The target is a DUF1491 family protein from Cohaesibacter.

Target sequence: MRLTSDLWVSAYLRRRNSAGKPSVLVRRGAKEAGAIFVRVDRLDGTHDLYEPASQLSYSEDNSRQGDRLFRRCLEAVSTFDIMDRLEKEAKFDSDFWVVETECADAGHDLMLADD

Starting nanobody, numbered sequentially along the chain: QVQLQESGGGLVQAGGSLRLSCTTSGFTVSDYELSWFRQAPGEEREFVGRISRGDGRTRYADSVKGRFTISRDNAKNTFYLQMNSLKTEDTAVYYCAALNFDVLKKYWGQGTQVTVSS

The predicted pose of the binder on its target:
């Protein structure tokens, strides 16, 4: 059973902040099904951006469990580069969410799609 | 009409200090992520530092960490870059910038020259 986007975001932010990883909502999207983008602050002035994985990336188990899979689409970029990427997204769908979490390593707690 | 204007640049001796200001109009600084970038001739723009819109957390490039400090004054709609212990490699044009991801807006200033002499 898959959480709505607002509930997923709330749960993710709560989990990250409870683990001592400052995390904030950057942009609110559509409550039920807005796409979720995650901006990872690498603490050195650069960021990674994670986007929703394609539905073709989901296994039967991931789909049954309601998992949300992500893929990294930008690595070690400025927030301006992230803005440019999200402006392109907005041309197709402007109802997306953006959340930020701090992570100097790969401990962002996102489920990643296989290559 | 949104505008960002840097001021406070100039010539300074190595080891000295300088304070840059970015005066904004047409938006409220507390609603934006605020950043400083710099560019030396023939090089790409380099991130210097950022202050978050929300809780005001700051981040700095490793090359300036401990020497530069960003702050903002919401009442004056201005934010600052305090530069201490300046080095000749800090010579560049410094740009202020503002982003808001909620409304997908970004703005750049025109730049101010900082020259650090040995």
């Amino acid at each position: 059973m898959r959480l709505t986007s607002d509930l997923w975001v709330s749960a993710y932010l709560r989990r990250r902040n409870s683990a001592g990883k400052p995390s904030v909502l950057v942009r609110r999207g559509a409550k039920e099904a807005g796409a979720i983008f995650v901006r990872v602050d690498r603490l050195d002035g650069t960021h990674d951006l994670y986007e929703p994985a394609s539905q073709l990336s989901y296994s039967e188990d991931n789909s049954r469990q309601g998992d949300r899979l992500f893929r990294r689409c930008l690595e070690a970029v400025s927030t301006f580069d992230i803005m440019d990427r999200l402006e392109k997204e907005a041309k197709f769908d402007s109802d997306f969410w953006v959340v930020e979490t701090e992570c100097a390593d790969a401990g962002h707690d996102l489920m990643l799609a296989d290559d | 009409q949104v505008q960002l204007q840097e001021s406070g640049g100039g010539l300074v001796q190595a080891g000295g200090s300088l304070r840059l200001s970015c005066t904004t109009s047409g938006f409220t600084v507390s609603d934006y992520e605020l950043s400083w970038f710099r560019q030396a001739p023939g090089e790409e723009r380099e991130f210097v530092g950022r202050i978050s819109r929300g809780d005001g957390r700051t981040r700095y490039a490793d090359s300036v960490k401990g020497r530069f400090t960003i702050s903002r004054d919401n009442a004056k709609n201005t934010f600052y870059l305090q530069m201490n212990s300046l080095k000749t490699e800090d010579t560049a044009v410094y740009y202020c910038a503002a982003l808001n991801f909620d409304v997908l807006k970004k703005y750049w200033g025109q730049g101010t020259q900082v020259t650090v002499s040995s």

Every structure and binding outcome here comes from prediction, and none has been measured.

## Trial 1: Lys106→Ser

Q: Can the Lys106→Ser variant be expected to out-bind the starting design?

A: No, it is predicted to fall short. The binder's Lys106, in CDR3, lies against target Phe80 and forms salt bridges with target Asp84 and Glu87. Serine keeps the Phe80 contact but has no charge to offer those acids, which probably explains the loss. The starting design remains the running best.

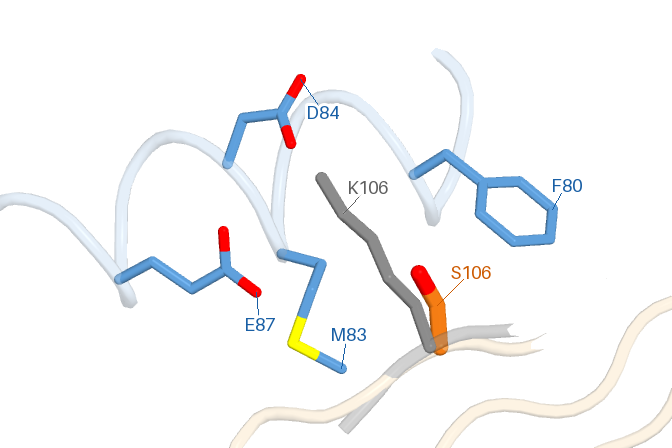
Lys106→Ser, with the old side chain in gray, the new one in orange, and target Phe80, Met83, Asp84 and Glu87 in blue. In every panel, a dashed line is a polar contact in that particular model; the text follows the consensus of the predictions, so the two can differ.

## Trial 2: Arg53→Trp/Ala97→Val

Q: Is Arg53→Trp/Ala97→Val tolerated without loss of predicted affinity?

A: No, computed affinity drops, and the pair is discarded. In CDR2, Trp53 only grazes target Leu25 and Val26, while Val97 in CDR3 meets target Phe80 just as alanine does. The binder's Arg57 also loses its salt bridge to target Glu100. That may contribute, but neither mutation can be singled out.

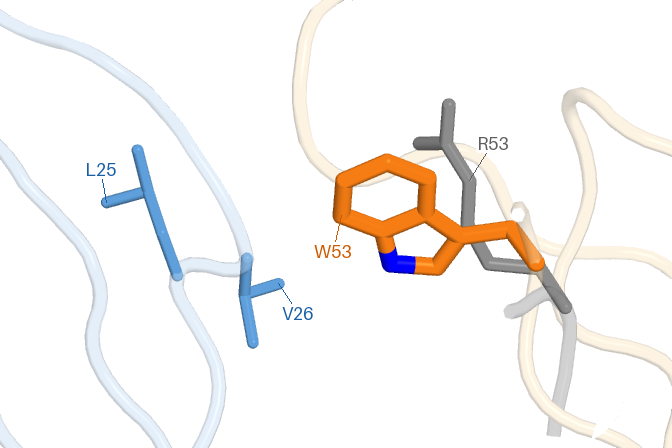
Arg53→Trp beside target Leu25 and Val26.

## Trial 3: Val103→Trp

Q: Is Val103→Trp likely to strengthen binding?

A: No, it is predicted to be about neutral, so valine stays. Val103 in CDR3 just brushes target Arg27, and tryptophan finds no lasting contact at all. A larger hydrophobic side chain presumably adds little when it has no surface to cover.

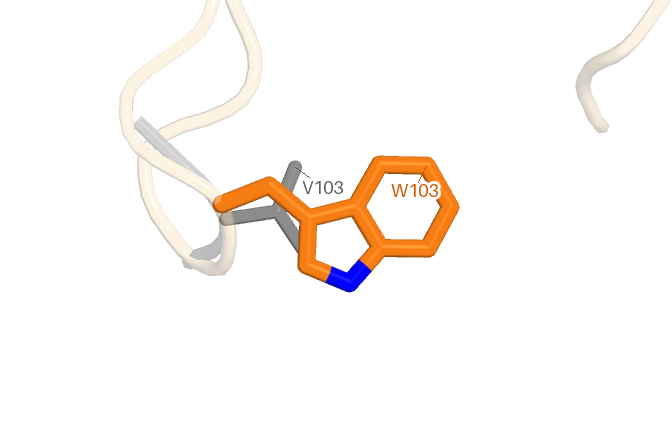
Val103→Trp, with no target residue near enough to be shown.

## Trial 4: Ser52→Arg

Q: What's the binding verdict on Ser52→Arg?

A: Favorable: binding is predicted to be stronger, and Arg52 joins the running best. Ser52 in CDR2 has no stable partner. Arginine reaches the target, hydrogen bonding to the backbone of Pro22, resting against Val24 and forming a salt bridge with Glu100. Its length and charge seem to outweigh the salt bridges that binder Arg57 and Lys106 give up.

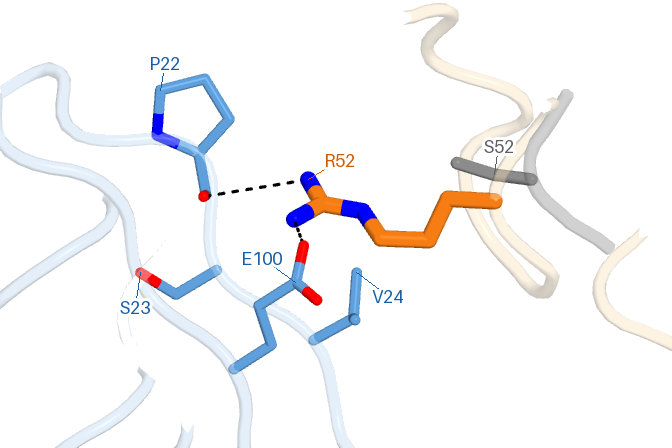
Ser52→Arg with target Pro22, Ser23, Val24 and Glu100.

## Trial 5: Glu33→Asp/Ser35→Met

Q: Which is modelled to bind more tightly, the Glu33→Asp/Ser35→Met variant or the running best?

A: The running best, by a wide predicted margin. In CDR1, Glu33 pairs with target Arg39 and both touches and hydrogen bonds to target Thr79. The shorter aspartate keeps only the salt bridge, while Met35 presses against target Phe80. Lost reach or added bulk could be responsible, and both mutations are dropped.

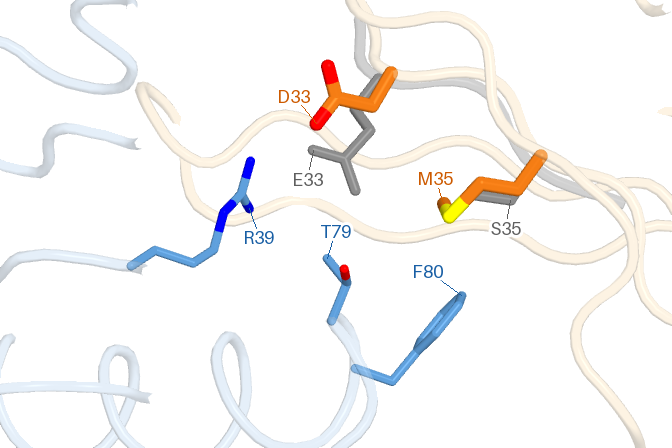
Glu33→Asp/Ser35→Met near target Arg39, Thr79 and Phe80.

## Trial 6: Arg53→Trp/Arg59→Leu

Q: Can the Arg53→Trp/Arg59→Leu variant out-bind the running best?

A: Yes, the prediction says it can, and both CDR2 mutations are carried forward. Trp53 trades a hydrogen bond to the backbone of target Val26 for packing against target Val24 and Val26. Leu59 gives up salt bridges to target Asp41 and Glu102 but stays on target Leu43, while binder Arg52 and Arg57 take over pairing with Glu102.

Nonpolar side chains plausibly suit these nonpolar patches, and removing two arginines may ease charge crowding in the loop. Trp53 is also part of the losing pair in trial 2, so it cannot claim the credit alone.

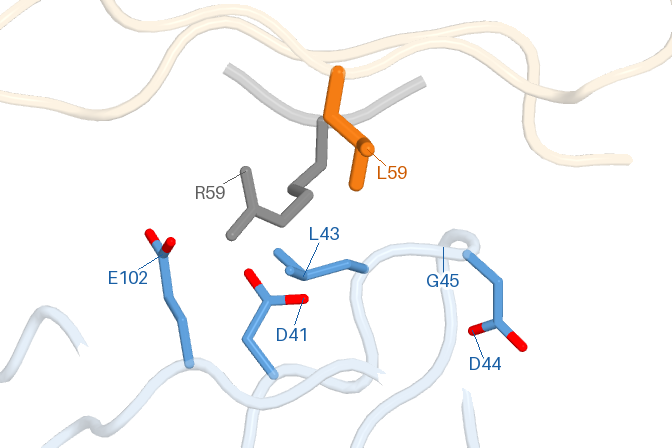
Arg59→Leu among target Asp41, Leu43, Asp44, Gly45 and Glu102.

## Trial 7: Leu59→Tyr/Phe101→Trp

Q: Can the binder take Leu59→Tyr/Phe101→Trp without losing predicted affinity?

A: No, modelled affinity falls sharply, and neither is kept. Phe101 in CDR3 sits against target Arg39, Ile82, Met83 and Leu86. Tryptophan adds contacts but loses Leu86. Tyr59 leaves target Leu43 to hydrogen bond with target Asp41 and Glu100, and binder Arg50 loses its salt bridge to Asp41. The larger rings may disrupt better interactions than they create.

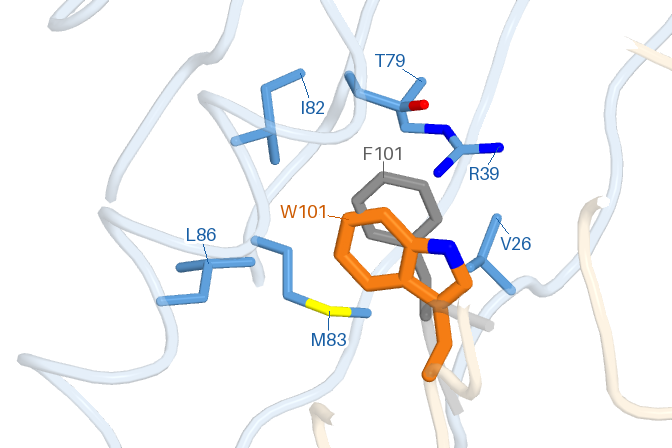
Phe101→Trp amid target Val26, Arg39, Thr79, Ile82, Met83 and Leu86.

## Trial 8: Val103→Leu/Lys105→Asn

Q: Is Val103→Leu/Lys105→Asn likely to tighten binding?

A: No, it is expected to weaken it greatly, so the running best stands. Neither valine nor leucine at CDR3 position 103 holds a target contact. Lys105 skims target Met83, and asparagine only skims Met83 and Glu87. The contacts do not explain so large a drop.

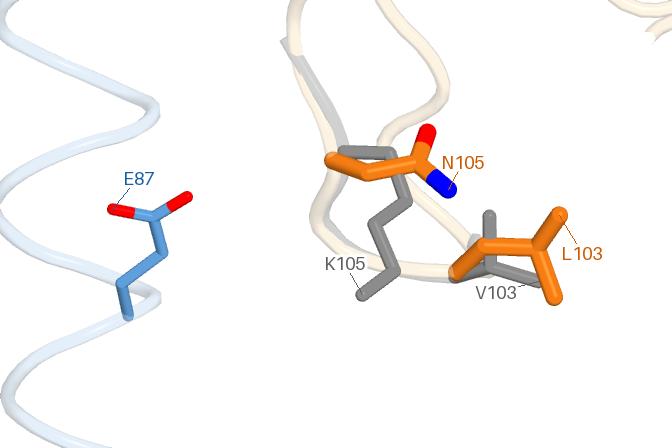
Val103→Leu/Lys105→Asn near target Glu87.

## Trial 9: Leu99→Phe/Asn100→Met

Q: What's the verdict on Leu99→Phe/Asn100→Met?

A: Unfavorable: predicted binding is weaker, and the pair is set aside. In CDR3, Phe99 touches target Thr79, Phe80 and Met83, as leucine does, and position 100 stays peripheral. Elsewhere, binder Phe101 loses target Ile82 and binder Trp53 loses target Val26. Extra bulk against the target helix may unsettle that packing, though either mutation could be the cause.

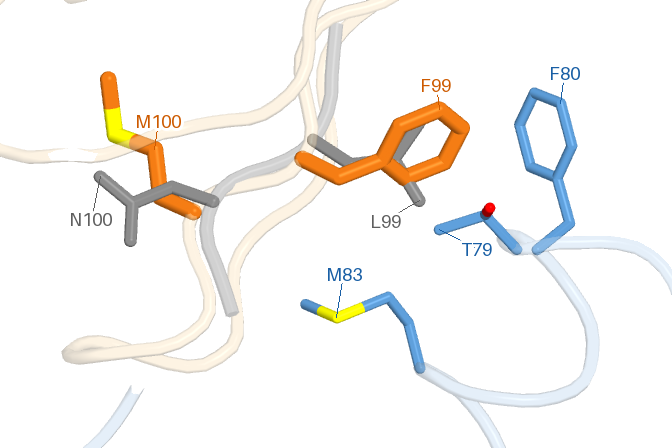
Leu99→Phe/Asn100→Met beside target Thr79, Phe80 and Met83.

## Trial 10: Trp53→Lys/Leu104→Tyr

Q: Compare the Trp53→Lys/Leu104→Tyr variant with the running best: which should hold the target more tightly?

A: The running best, which is computed to bind far better and stays in place. Lys53 gives up tryptophan's packing on target Val24 and Val26. Tyr104 in CDR3 keeps leucine's partners, target Arg27, Met83 and Leu86, and extends to Glu87, Ala90 and Phe96. However, binder Asp102 loses its backbone hydrogen bond to Arg27. The broader footprint apparently cannot offset these losses.

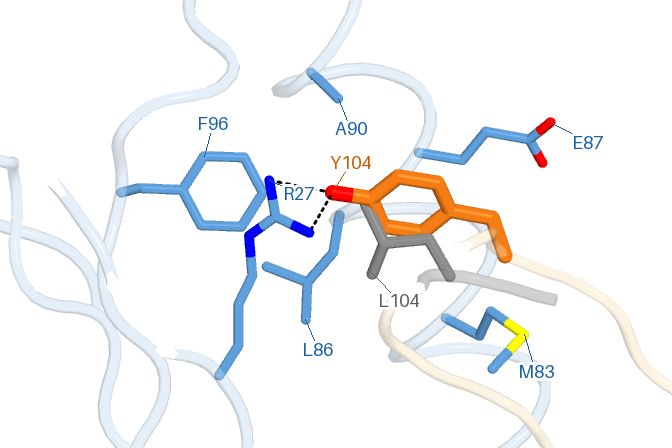
Leu104→Tyr with target Arg27, Met83, Leu86, Glu87, Ala90 and Phe96.

## Trial 11: Leu59→His/Phe101→Ser

Q: Can the Leu59→His/Phe101→Ser variant bind better than the running best?

A: No, it falls far short in the prediction and is discarded. Ser101 hardly reaches the target surface that phenylalanine covers, His59 makes only glancing contact with target Asp41 and Leu43, and the binder shifts position. Emptying a largely hydrophobic site is a likely cause, although the two effects are not separated.

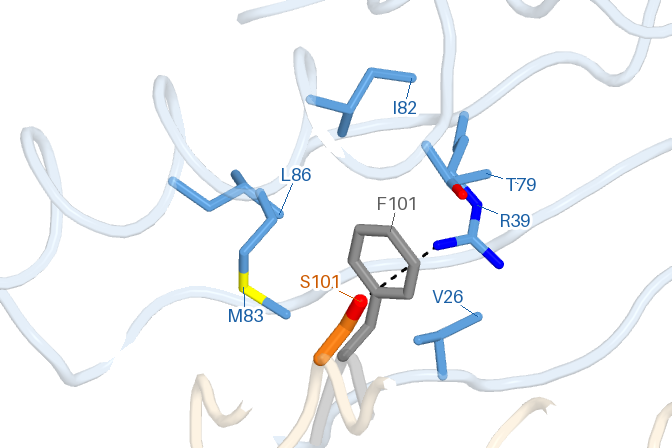
Phe101→Ser facing target Val26, Arg39, Thr79, Ile82, Met83 and Leu86.

## Trial 12: Trp53→Lys/Leu104→Met

Q: Is Trp53→Lys/Leu104→Met tolerated with predicted affinity intact?

A: No, affinity is predicted to fall, and both mutations are dropped. Met104 keeps target Met83 and Leu86 but exchanges Arg27 for Glu87. Lys53 again fails to cover target Val24 and Val26. Both Lys53 variants lose, which suggests that a flexible, charged side chain suits this patch poorly, though each also alters binder position 104.

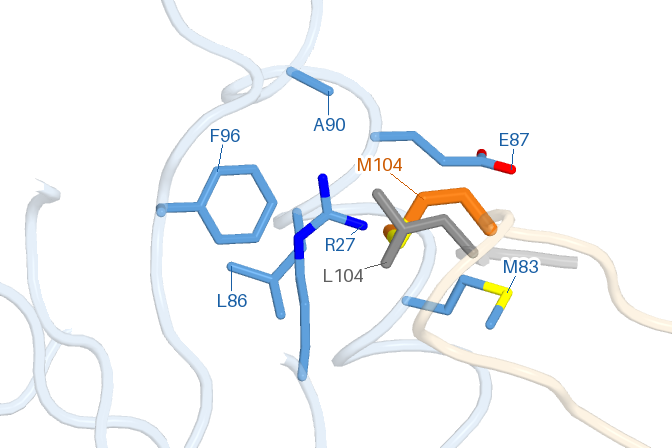
Leu104→Met near target Arg27, Met83, Leu86 and Glu87.

## Trial 13: Arg50→Tyr/Tyr107→Asn

Q: Is stronger binding likely with Arg50→Tyr/Tyr107→Asn?

A: No, much weaker binding is predicted, so the running best is unchanged. Arg50 in CDR2 forms a salt bridge with target Asp41. Tyrosine replaces it with hydrogen bonds to target Asp41 and His47. The missing charge is a plausible cause. Position 107 in CDR3 stays off the target either way, but an effect on loop shape remains possible.

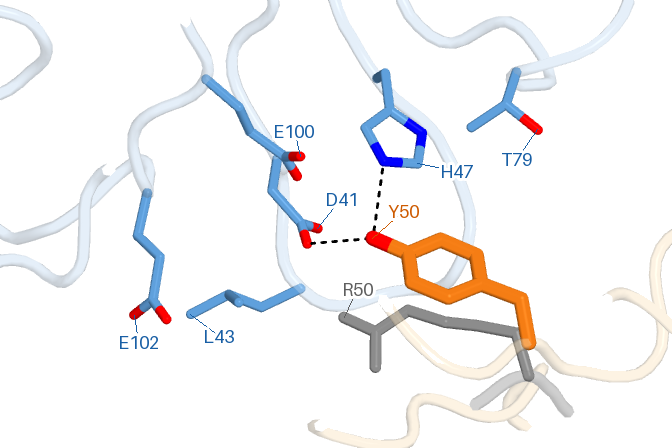
Arg50→Tyr with nearby target residues, including Asp41 and His47.

## Trial 14: Lys106→Ser

Q: What's the binding verdict on Lys106→Ser, now that CDR2 has changed?

A: Unfavorable: modelled binding weakens, and lysine stays. Serine preserves contact with target Phe80 and Met83 but forfeits the salt bridges to target Asp84 and Glu87. Nothing is gained elsewhere, so the lost charge pairing probably goes uncompensated.

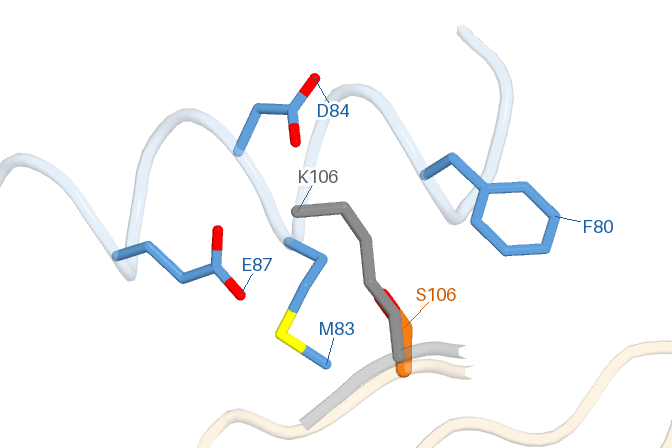
Lys106→Ser alongside target Phe80, Met83, Asp84 and Glu87.

## Trial 15: Leu99→Ala/Lys106→Ser

Q: Between the Leu99→Ala/Lys106→Ser variant and the running best, which is expected to bind more tightly?

A: The variant is predicted to, and it becomes the running best. Ser106 again loses the salt bridges. Ala99 withdraws from target Thr79 and Met83, keeping only Phe80, while binder Glu33 and Phe101 now settle against Thr79.

This variant differs from that of trial 14 only at position 99, so alanine makes the difference, at least alongside Ser106. A smaller side chain may let its neighbors fit the helix better.

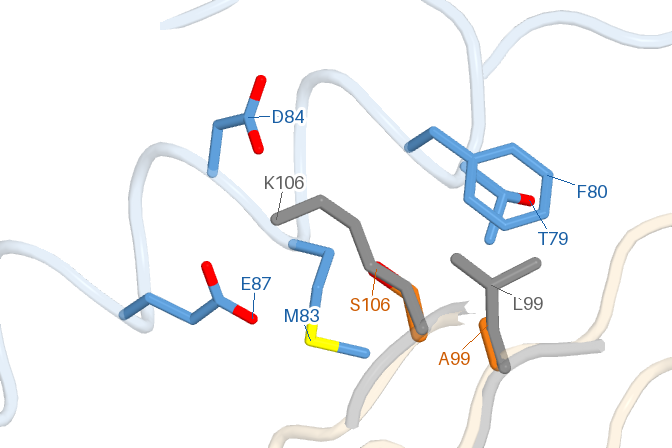
Leu99→Ala/Lys106→Ser with target Thr79, Phe80, Met83, Asp84 and Glu87.

## Trial 16: Arg52→Ser/Ala99→Leu

Q: Can the Arg52→Ser/Ala99→Leu variant out-bind the running best?

A: No, its predicted binding is far weaker, and neither reversal is kept. Ser52 loses arginine's salt bridges to target Glu100 and Glu102. Leu99 regains target Thr79 and Met83, while binder Glu33 and Phe101 lose their packing on Thr79. Both mutations probably hurt, in line with trials 4 and 15.

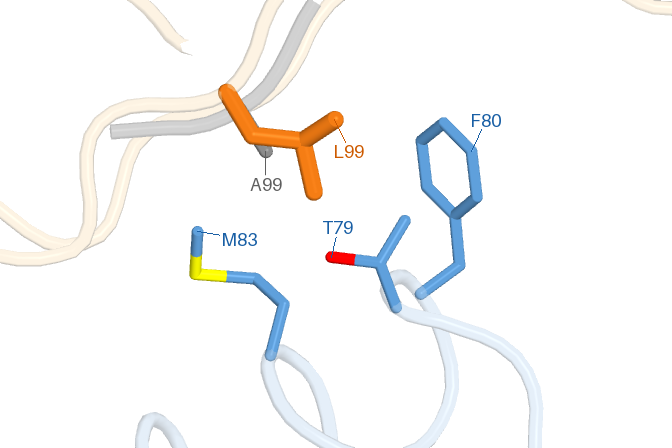
Ala99→Leu against target Thr79, Phe80 and Met83.

## The overall best

The best design comes from trial 15 and carries Ser52→Arg/Arg53→Trp/Arg59→Leu/Leu99→Ala/Lys106→Ser. It is predicted to bind far better than the start, with a confidently modelled interface.

Final sequence: QVQLQESGGGLVQAGGSLRLSCTTSGFTVSDYELSWFRQAPGEEREFVGRIRWGDGRTLYADSVKGRFTISRDNAKNTFYLQMNSLKTEDTAVYYCAAANFDVLKSYWGQGTQVTVSS

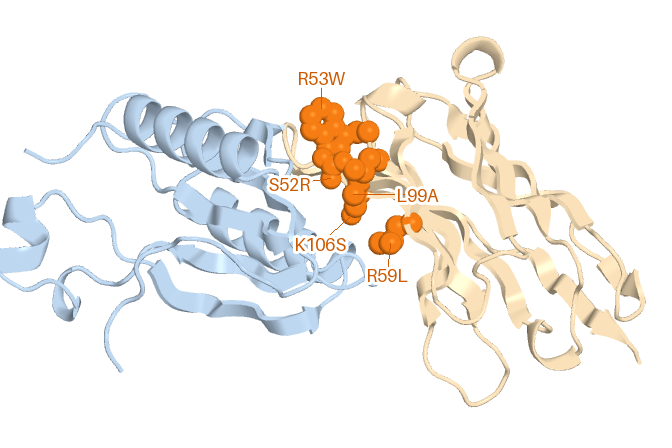
The final complex, with the target in pale blue, the binder in pale orange and the mutated side chains as orange spheres.

## What this target wants

Along the target helix from Thr79 to Glu87, the predictions favor hydrophobic side chains of well-matched size. Binder Phe101 covers target Ile82, Met83 and Leu86, with Leu104 also on Met83, while binder Phe37, Ala97, Ala99 and Trp108 gather around target Phe80. Position 99 does best small, at least with Ser106. When it is leucine, lysine is preferred at 106.

Across the target's strands, the predictions favor long, complementary charges: binder Glu33 for target Arg39, Arg50 for Asp41, and Arg52 for Glu100 and Glu102. Beside these, binder Trp53 and Leu59 are favored as a pair, the first on target Val24 and Val26 and the second on target Leu43.

The changes to avoid, judging mostly from paired mutations, are shortening binder Glu33, removing the charge at 50 or 52, putting lysine at 53, enlarging 99 or 104, and swapping Phe101 for serine or tryptophan. Extra contacts do not reliably improve predicted binding here, so judge each side chain also by what it lets its neighbors keep.